Q: An isoleucine on one of the target's strands lies under the starting nanobody's CDR2 loop. The target is a halobacterial output domain-containing protein from Haloarculaceae, possibly just one domain of it.

Target: MGETSGGLSEQIVYRVATATNSDVTELPPLHDSIDPNALETTVEGMSGGAISFRYAGHEVTVAQDGTISLEEQPTSSFTAELAP

Starting binder: QVQLQESGGGLVQAGGSLRLSCAASGRTVRSLITGWYRQAPGKEREFVATIARKDITVYADSVKGRFTISRDNAKNTVYLQMNSLKPEDTAVYYCAARELTGSYPNLKLEDADYWGQGTQVTVSS

Here is the predicted structure of the unmutated complex.
């Protein structure tokens, strides 16, 4: 039940929502952390490797094969100074 | 006019560490996607790592877990920390960057606008 054919962005948001026991509407927009089109384009164009970025208090890693890993970030790596 | 100036290359023994620096001028590294490529003799140039806005990072499988890319916005410099070096890491390492102009600038690694001159890294066994 419930597989999604949605893009990688939808999967990331869902994984973080599940990990934080949150509704997806309570999470910040993924676009504020990474351009979803750029994420997909890069994953499609890689011949191996992984992308890492911060989203909603987690380090999100996406491998070339689409595997999503989450690591909860303590405060040491997250910078609030990145406001516009 | 962006210039990239690399430093930190050299000779190192296997298992050792080396840190490459890429100092940018003419533009802040905050407005660039910056990365490293390498080319060994007789081989095609290959992607190593990139860092983009908001510390988004990409690593090739061959260096993941051993190399770390980072950025110091205050010094306008991008670094590549290379640990657990192996003889197959021997190559000329190039800093490359792409300007964040337009709406689709982001993590593509093959269309760099600017290149450094390259710095030799030699890992002896």
């Amino acid at each position: 039940m419930g597989e999604t054919s949605g893009g990688l962005s939808e999967q990331i948001v869902y994984r973080v929502a599940t990990a934080t026991n949150s509704d997806v509407t309570e999470l910040p927009p993924l676009h504020d952390s990474i351009d979803p089109n750029a994420l997909e384009t890069t994953v499609e164009g890689m011949s191996g490797g992984a992308i890492s970025f911060r989203y909603a208090g987690h380090e999100v890693t996406v491998a070339q094969d689409g595997t999503i890993s989450l690591e909860e970030q303590p405060t040491s790596s997250f910078t609030a100074e990145l406001a516009p | 006019q962006v210039q990239l100036q690399e430093s930190g290359g050299g000779l190192v023994q296997a298992g050792g560490s080396l840190r490459l620096s890429c100092a940018a001028s003419g533009r802040t590294v905050r407005s660039l996607i910056t990365g490293w490529y390498r080319q060994a003799p007789g081989k095609e140039r290959e992607f190593v790592a990139t860092i983009a806005r908001k510390d988004i990072t990409v690593y090739a499988d061959s260096v993941k877990g051993r190399f770390t890319i980072s950025r110091d916005n205050a010094k306008n410099t991008v670094y590549l920390q290379m640990n657990s070096l192996k003889p197959e890491d021997t190559a000329v390492y190039y800093c490359a960057a792409r300007e964040l102009t337009g709406s689709y600038p982001n993590l593509k690694l093959e269309d760099a606008d600017y290149w450094g001159q390259g710095t030799q890294v030699t890992v002896s066994s």

How do they meet?

A: Every structure and outcome here is computed, with no experimental check. Numbering runs sequentially along each chain, not by an antibody scheme. That isoleucine, target Ile51, touches binder Ile56 and Val58, while binder Thr57 and Tyr59 form backbone hydrogen bonds with target Ser52 and Ala50.

Q: The starting binder is the current lead. Its CDR3 residue Glu99 has no steady target contact. What is the expected outcome of E99P?

A: Probably diminished binding. Proline makes no steady contact either, so the contacts don't explain it.

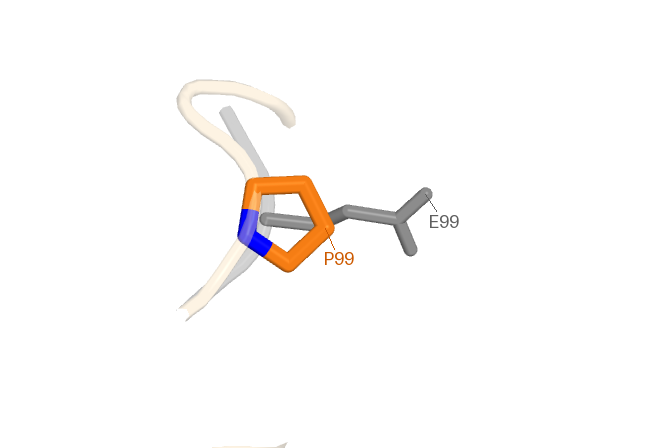
E99P, with the old side chain gray and the new orange; target residues, blue in close-ups, are too distant to draw. Here and below, any dashes link polar atoms that lie close in one sampled model; only those that persist from model to model count as bonds in the text.

Q: Binder Lys54 rests on target Asp32 and Ser33, hydrogen-bonding to the former's backbone, and Val58 touches target Ile51. Is K54N/V58Y a gain, a loss or neutral?

A: A large predicted loss, with no reliable placement of the binder. Tyrosine may crowd the strand, or the lysine's contacts may be missed.

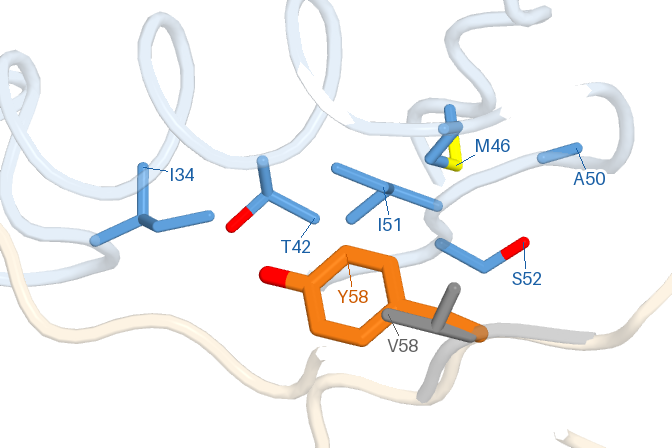
V58Y overlaid on the earlier pose, near target Ile34, Met46 and Ile51.

Q: In CDR2, Asp55 only grazes target Ser52. Does D55G damage the interface?

A: Yes, predicted binding suffers badly, and no convincing complex emerges. So little contact hardly explains that; glycine may loosen the loop.

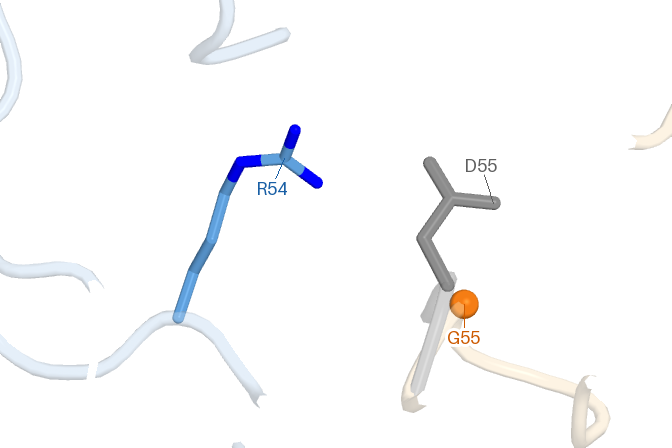
D55G overlaid on the earlier pose, beside target Arg54.

Q: In CDR3, Tyr104 brushes target Ala38, and Asn106 has no steady contact. Would Y104T/N106L hurt the grip?

A: No, modelled binding holds about steady. Thr104 skims target Ala38 and Thr42, and Leu106 finds no lasting partner, so both remain peripheral.

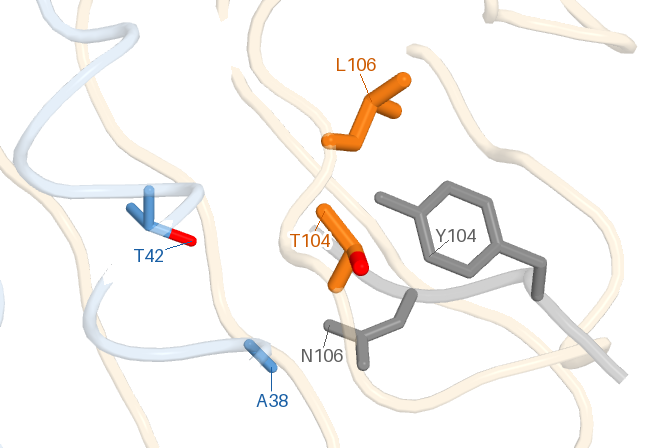
Y104T/N106L near target Ala38 and Thr42, with the old binder overlaid on the new pose.

Q: Would V58I/N106L, replacing the valine on target Ile51 and that same asparagine, outcompete the current lead?

A: Yes, it is predicted to, and it becomes the current lead. Ile58 stays on target Ile51, and Leu106 grazes target Thr42 and Gly45. Binder Ser103 now rests on target Asp35, and binder Tyr104 and Pro105 on Thr42, while binder Ile56 leaves target Phe53 and binder Leu107 leaves Thr42. Extra hydrophobic bulk may help seat CDR3, though neither replacement is isolated.

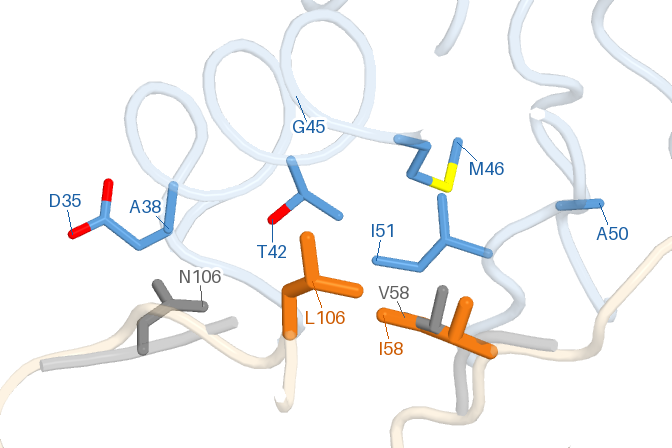
V58I/N106L with target Thr42, Gly45, Met46 and Ile51.

Q: Binder Asp55 brushes target Ser52, and Thr57 pairs with that serine's backbone. What is expected of D55N/T57A?

A: Probably much weaker binding, as no dependable pose is predicted. Alanine could keep a backbone bond, so suspicion falls on loop shape, perhaps again through losing Asp55.

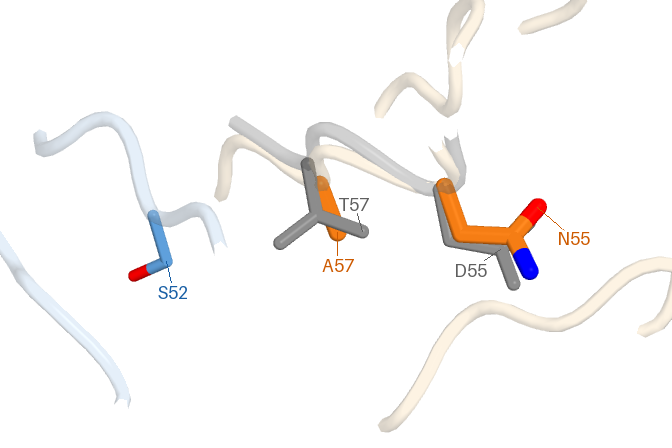
D55N/T57A overlaid on the earlier pose, beside target Ser52.

Q: In CDR3, Pro105 lies against target Thr42. How would you label P105Y?

A: A predicted gain, and it is carried forward. Tyr105 touches target Ile34, Ala38, Thr42 and Ile51, hydrogen-bonds to the target's Asp35 backbone, and bonds to Thr42 through its own backbone. Binder Leu106 reaches target Met46, though binder Ser103 lets go of Asp35. The ring seems to fill a hydrophobic hollow between helix and strand while its hydroxyl finds a polar partner.

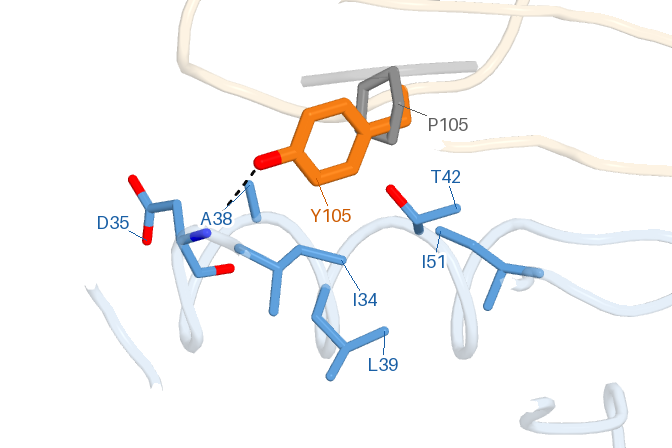
P105Y among target Ile34, Asp35, Ala38, Thr42 and Ile51.

Q: Binder Ile56 contacts target Ile34 and Ile51, and Tyr59 pairs with target Ala50. Does I56L/Y59L damage the interface?

A: Yes, binding is predicted to suffer. Leu56 keeps both contacts and adds target Phe53, and Leu59 keeps the backbone bond, but binder Tyr105 loses Ile51. Side-chain shape may matter more here than an added contact.

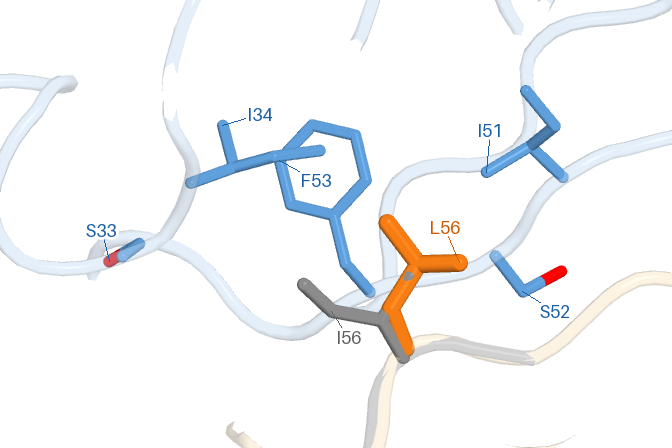
I56L with target Ile34, Ile51 and Phe53.

Q: Would Y59I/Y105N, replacing the tyrosine paired with target Ala50 and the one in the hollow, hurt the grip?

A: Yes, modelled binding weakens. Ile59 keeps the backbone bond, but Asn105 has no steady contact. The pose shifts, parting binder Tyr104 and Leu106 from target Thr41 and Met46. Asparagine is probably too short and polar for the hollow, although Y59I may contribute.

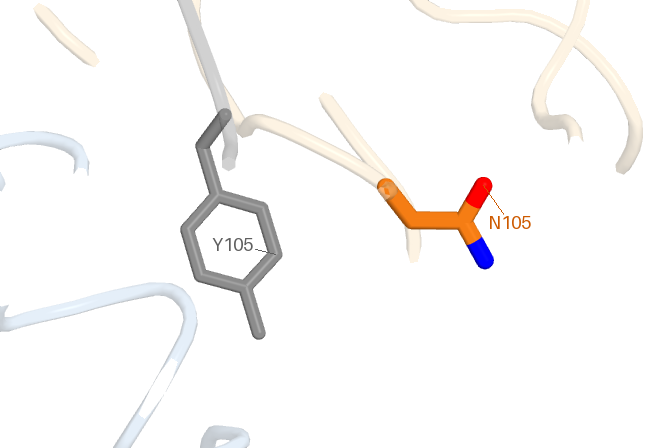
Y105N, with the old binder overlaid on the new pose and no target residue near enough to draw.

Q: Binder Ser103 skims target Ala38 and Thr41, near Tyr105 in its hollow. Would S103I/Y105R outcompete the current lead?

A: No, it is predicted to lose heavily, with no credible docking. Burying arginine's charge among hydrophobic residues is a plausible cause, though the isoleucine could share the blame.

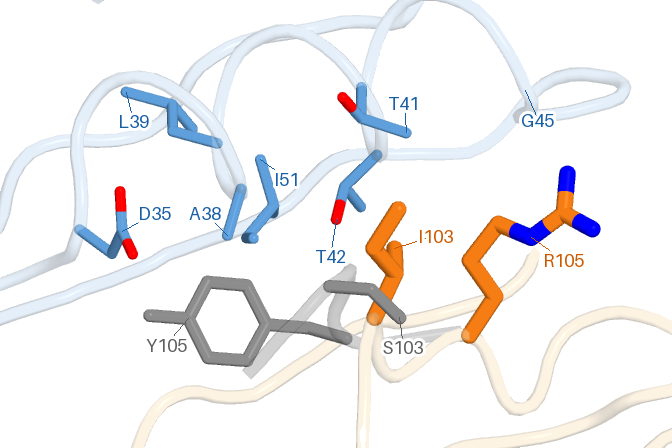
S103I/Y105R overlaid on the earlier pose, near target Asp35, Ala38, Thr41 and Ile51.

Q: In CDR3, Thr101 has no lasting target contact. What should T101S do?

A: Predicted binding is essentially unchanged. Serine has no steady partner either, so the missing methyl group seems unimportant.

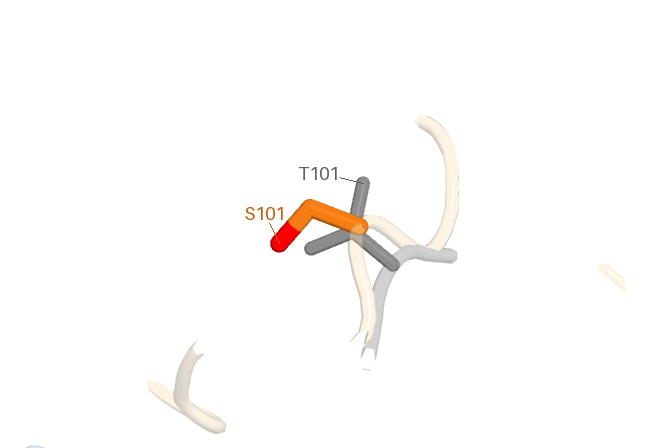
T101S, with no target residue close enough to draw.

Q: Binder Ile58 rests on target Ile51, and Tyr59 pairs with target Ala50. Is I58N/Y59D a gain, a loss or neutral?

A: A large computed loss, leaving no trustworthy pose. Asparagine probably suits the hydrophobic patch poorly, and aspartate may be unwelcome on this acidic target.

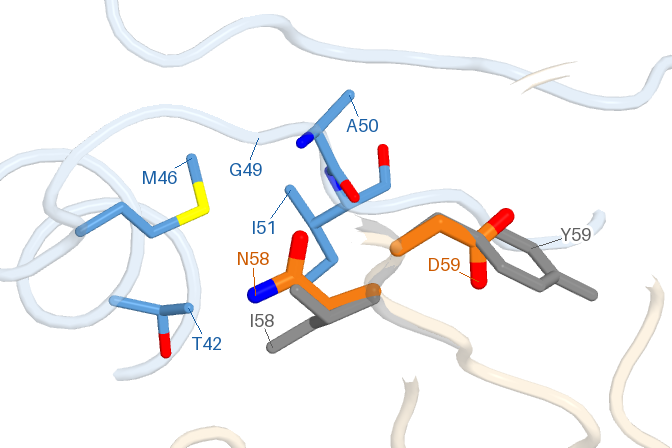
I58N/Y59D overlaid on the earlier pose, near target Met46, Ala50 and Ile51.

Q: Binder Thr57 pairs with target Ser52, and Tyr105 spans the hollow. Does T57I/Y105L damage the interface?

A: Yes, predicted binding declines. Ile57 keeps the backbone bond, but Leu105 reaches only target Ile34 and Ala38, without the tyrosine's hydrogen bonds. Binder Ile56 trades target Ile51 for Phe53, and binder Leu106 loses target Met46. Hydrophobicity alone seems insufficient at 105, though T57I may also matter.

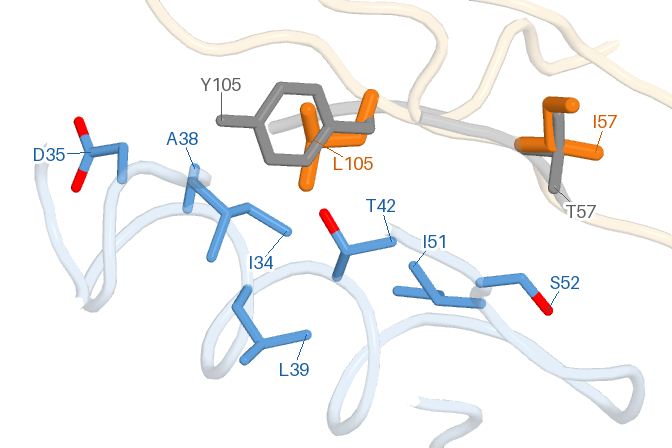
T57I/Y105L with target Ile34, Ala38, Ile51 and Ser52.

Q: Binder Glu99 still lacks a steady contact, while Tyr104 leans on target Thr41. Would E99P/Y104T hurt the grip?

A: No, it is expected to improve it, and this variant becomes the current lead. Thr104 still touches Thr41 and Pro99 has no steady partner, so the contacts offer no explanation. E99P alone is unfavorable in the starting binder, so its effect may depend on context, or Y104T may outweigh it.

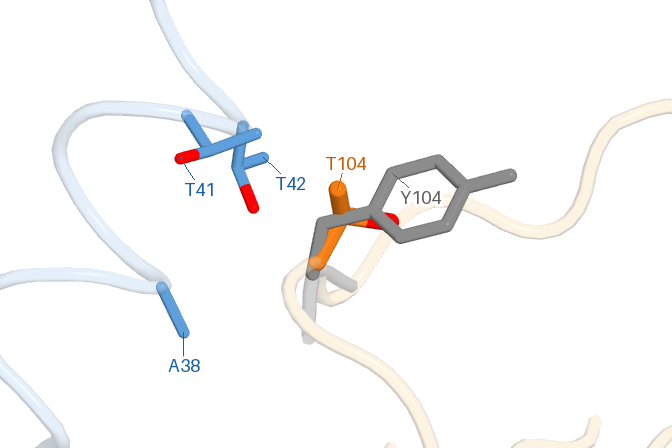
Y104T beside target Ala38, Thr41 and Thr42.

Q: In CDR1, Arg30 brushes the target's tail, Glu81 to Pro84, and binder Thr57 pairs with target Ser52. Would R30V/T57W outcompete the current lead?

A: No, it is predicted to lose. Val30 leaves the tail. Trp57 keeps the backbone bond and lies against target Ser52 and Glu59, and binder Asp55 meets target Arg54. However, binder Lys54 loses its bond to target Asp32, and framework Lys64 leaves target Ala50. The bulky ring may disturb how CDR2 sits.

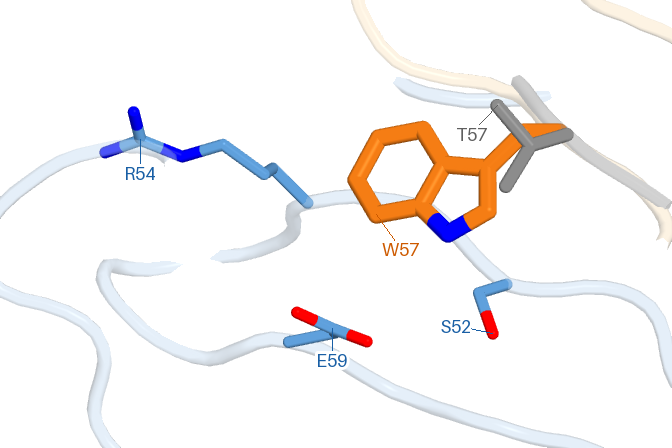
T57W with target Ser52, Arg54 and Glu59.

Q: Binder Ser103 grazes target Asn37, Ala38 and Thr41, and Leu106 covers target Thr42, Gly45 and Met46. What is expected of S103E/L106N?

A: Little change in predicted binding, so the current lead stays. Glu103 only skims Ala38 and Thr41. Asn106 touches Thr42 and hydrogen-bonds to its backbone, perhaps offsetting the lost hydrophobic contact.

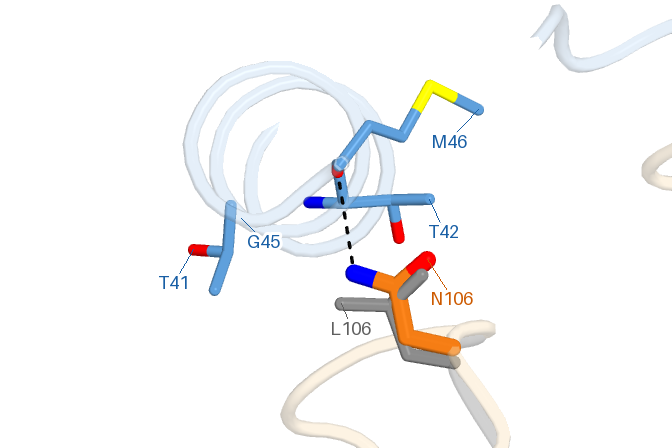
L106N with target Thr41, Thr42, Gly45 and Met46.

Q: How would you label R30Y/T57L, replacing the arginine near the target's tail and the threonine paired with target Ser52?

A: Neutral, by prediction. Tyr30 has no steady contact and binder Lys64 leaves target Ala50, but Leu57 preserves the backbone bond, which needs no threonine hydroxyl.

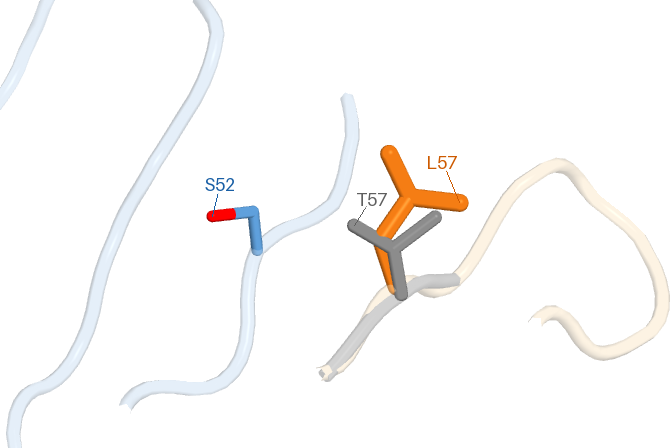
T57L beside target Ser52.

Q: In CDR1, Ser31 has no steady partner, while binder Leu106 covers target Thr42, Gly45 and Met46. Does S31D/L106N damage the interface?

A: No, modelled binding holds. Asp31 stays unengaged and binder Lys64 leaves target Ala50. Asn106 again touches Thr42 and bonds to its backbone, apparently a fair exchange for leucine's contacts.

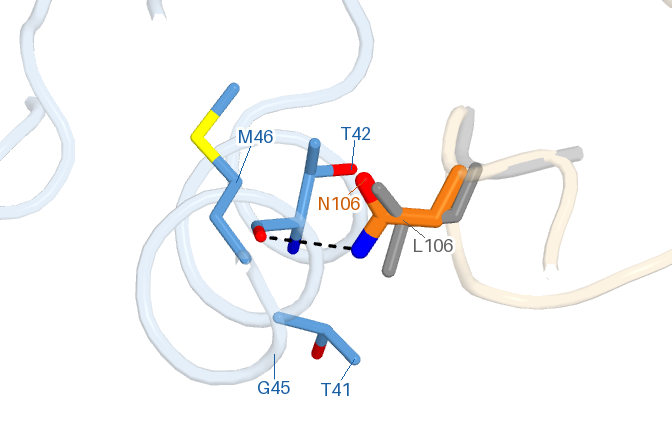
L106N near target Thr41, Thr42, Gly45 and Met46.

Q: Would L106F, replacing that same leucine at the end of the target's helix, outcompete the current lead?

A: No, it is expected to lose. Phe106 keeps only target Met46. The ring may be too bulky to settle against target Thr42, which both leucine and asparagine reach.

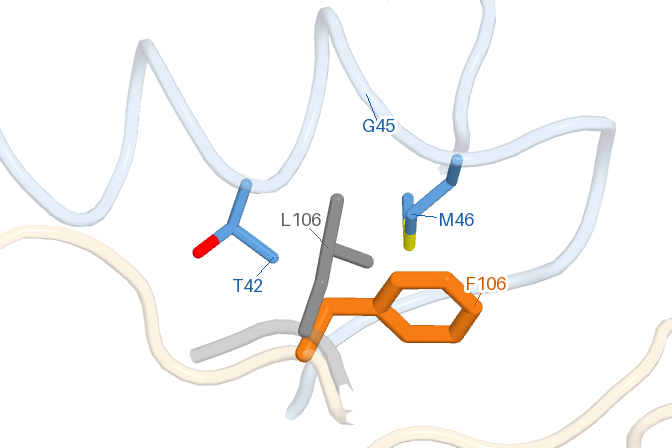
L106F with target Thr42, Gly45 and Met46.

Q: Which design comes out best overall?

A: The one carrying V58I/E99P/Y104T/P105Y/N106L, predicted to bind far better than the start, with a confidently modelled interface.

Its sequence: QVQLQESGGGLVQAGGSLRLSCAASGRTVRSLITGWYRQAPGKEREFVATIARKDITIYADSVKGRFTISRDNAKNTVYLQMNSLKPEDTAVYYCAARPLTGSTYLLKLEDADYWGQGTQVTVSS

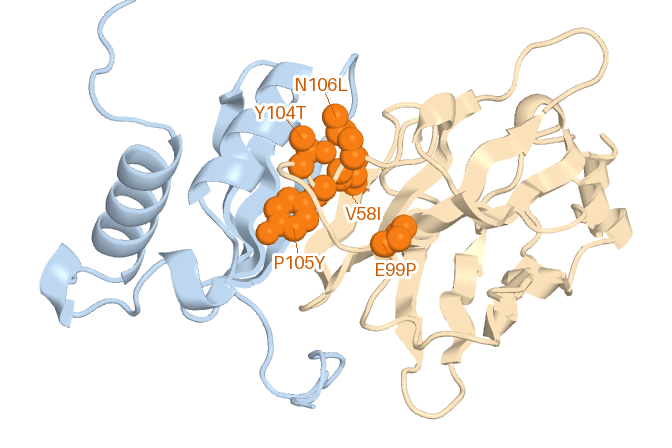
The whole final complex, target pale blue and binder pale orange, with side chains that differ from the start as orange spheres.

Q: What does this target want from a binder?

A: The predictions favor a CDR2 that pairs its backbone, at 57 and 59, with target Ser52 and Ala50, and sets isoleucines at 56 and 58 against target Ile51. In CDR3, they favor tyrosine at 105, combining a ring for the hollow with a hydrogen bond to the target's Asp35 backbone. Leucine or asparagine serves at 106, and Pro99 and Thr104 are favored as a pair. Around this core, binder Lys54 bonds to target Asp32 and Glu81, while framework Asp61 bonds to target Gly49, Lys64 touches target Ala50, and Arg71 forms a salt bridge with target Glu81.

The predictions disfavor glycine at binder position 55 and phenylalanine at 106. Less certainly, because those replacements come in pairs, they argue against asparagine or tyrosine at 58, tryptophan at 57, asparagine, leucine or arginine at 105, and giving up the binder's Lys54 or Tyr59.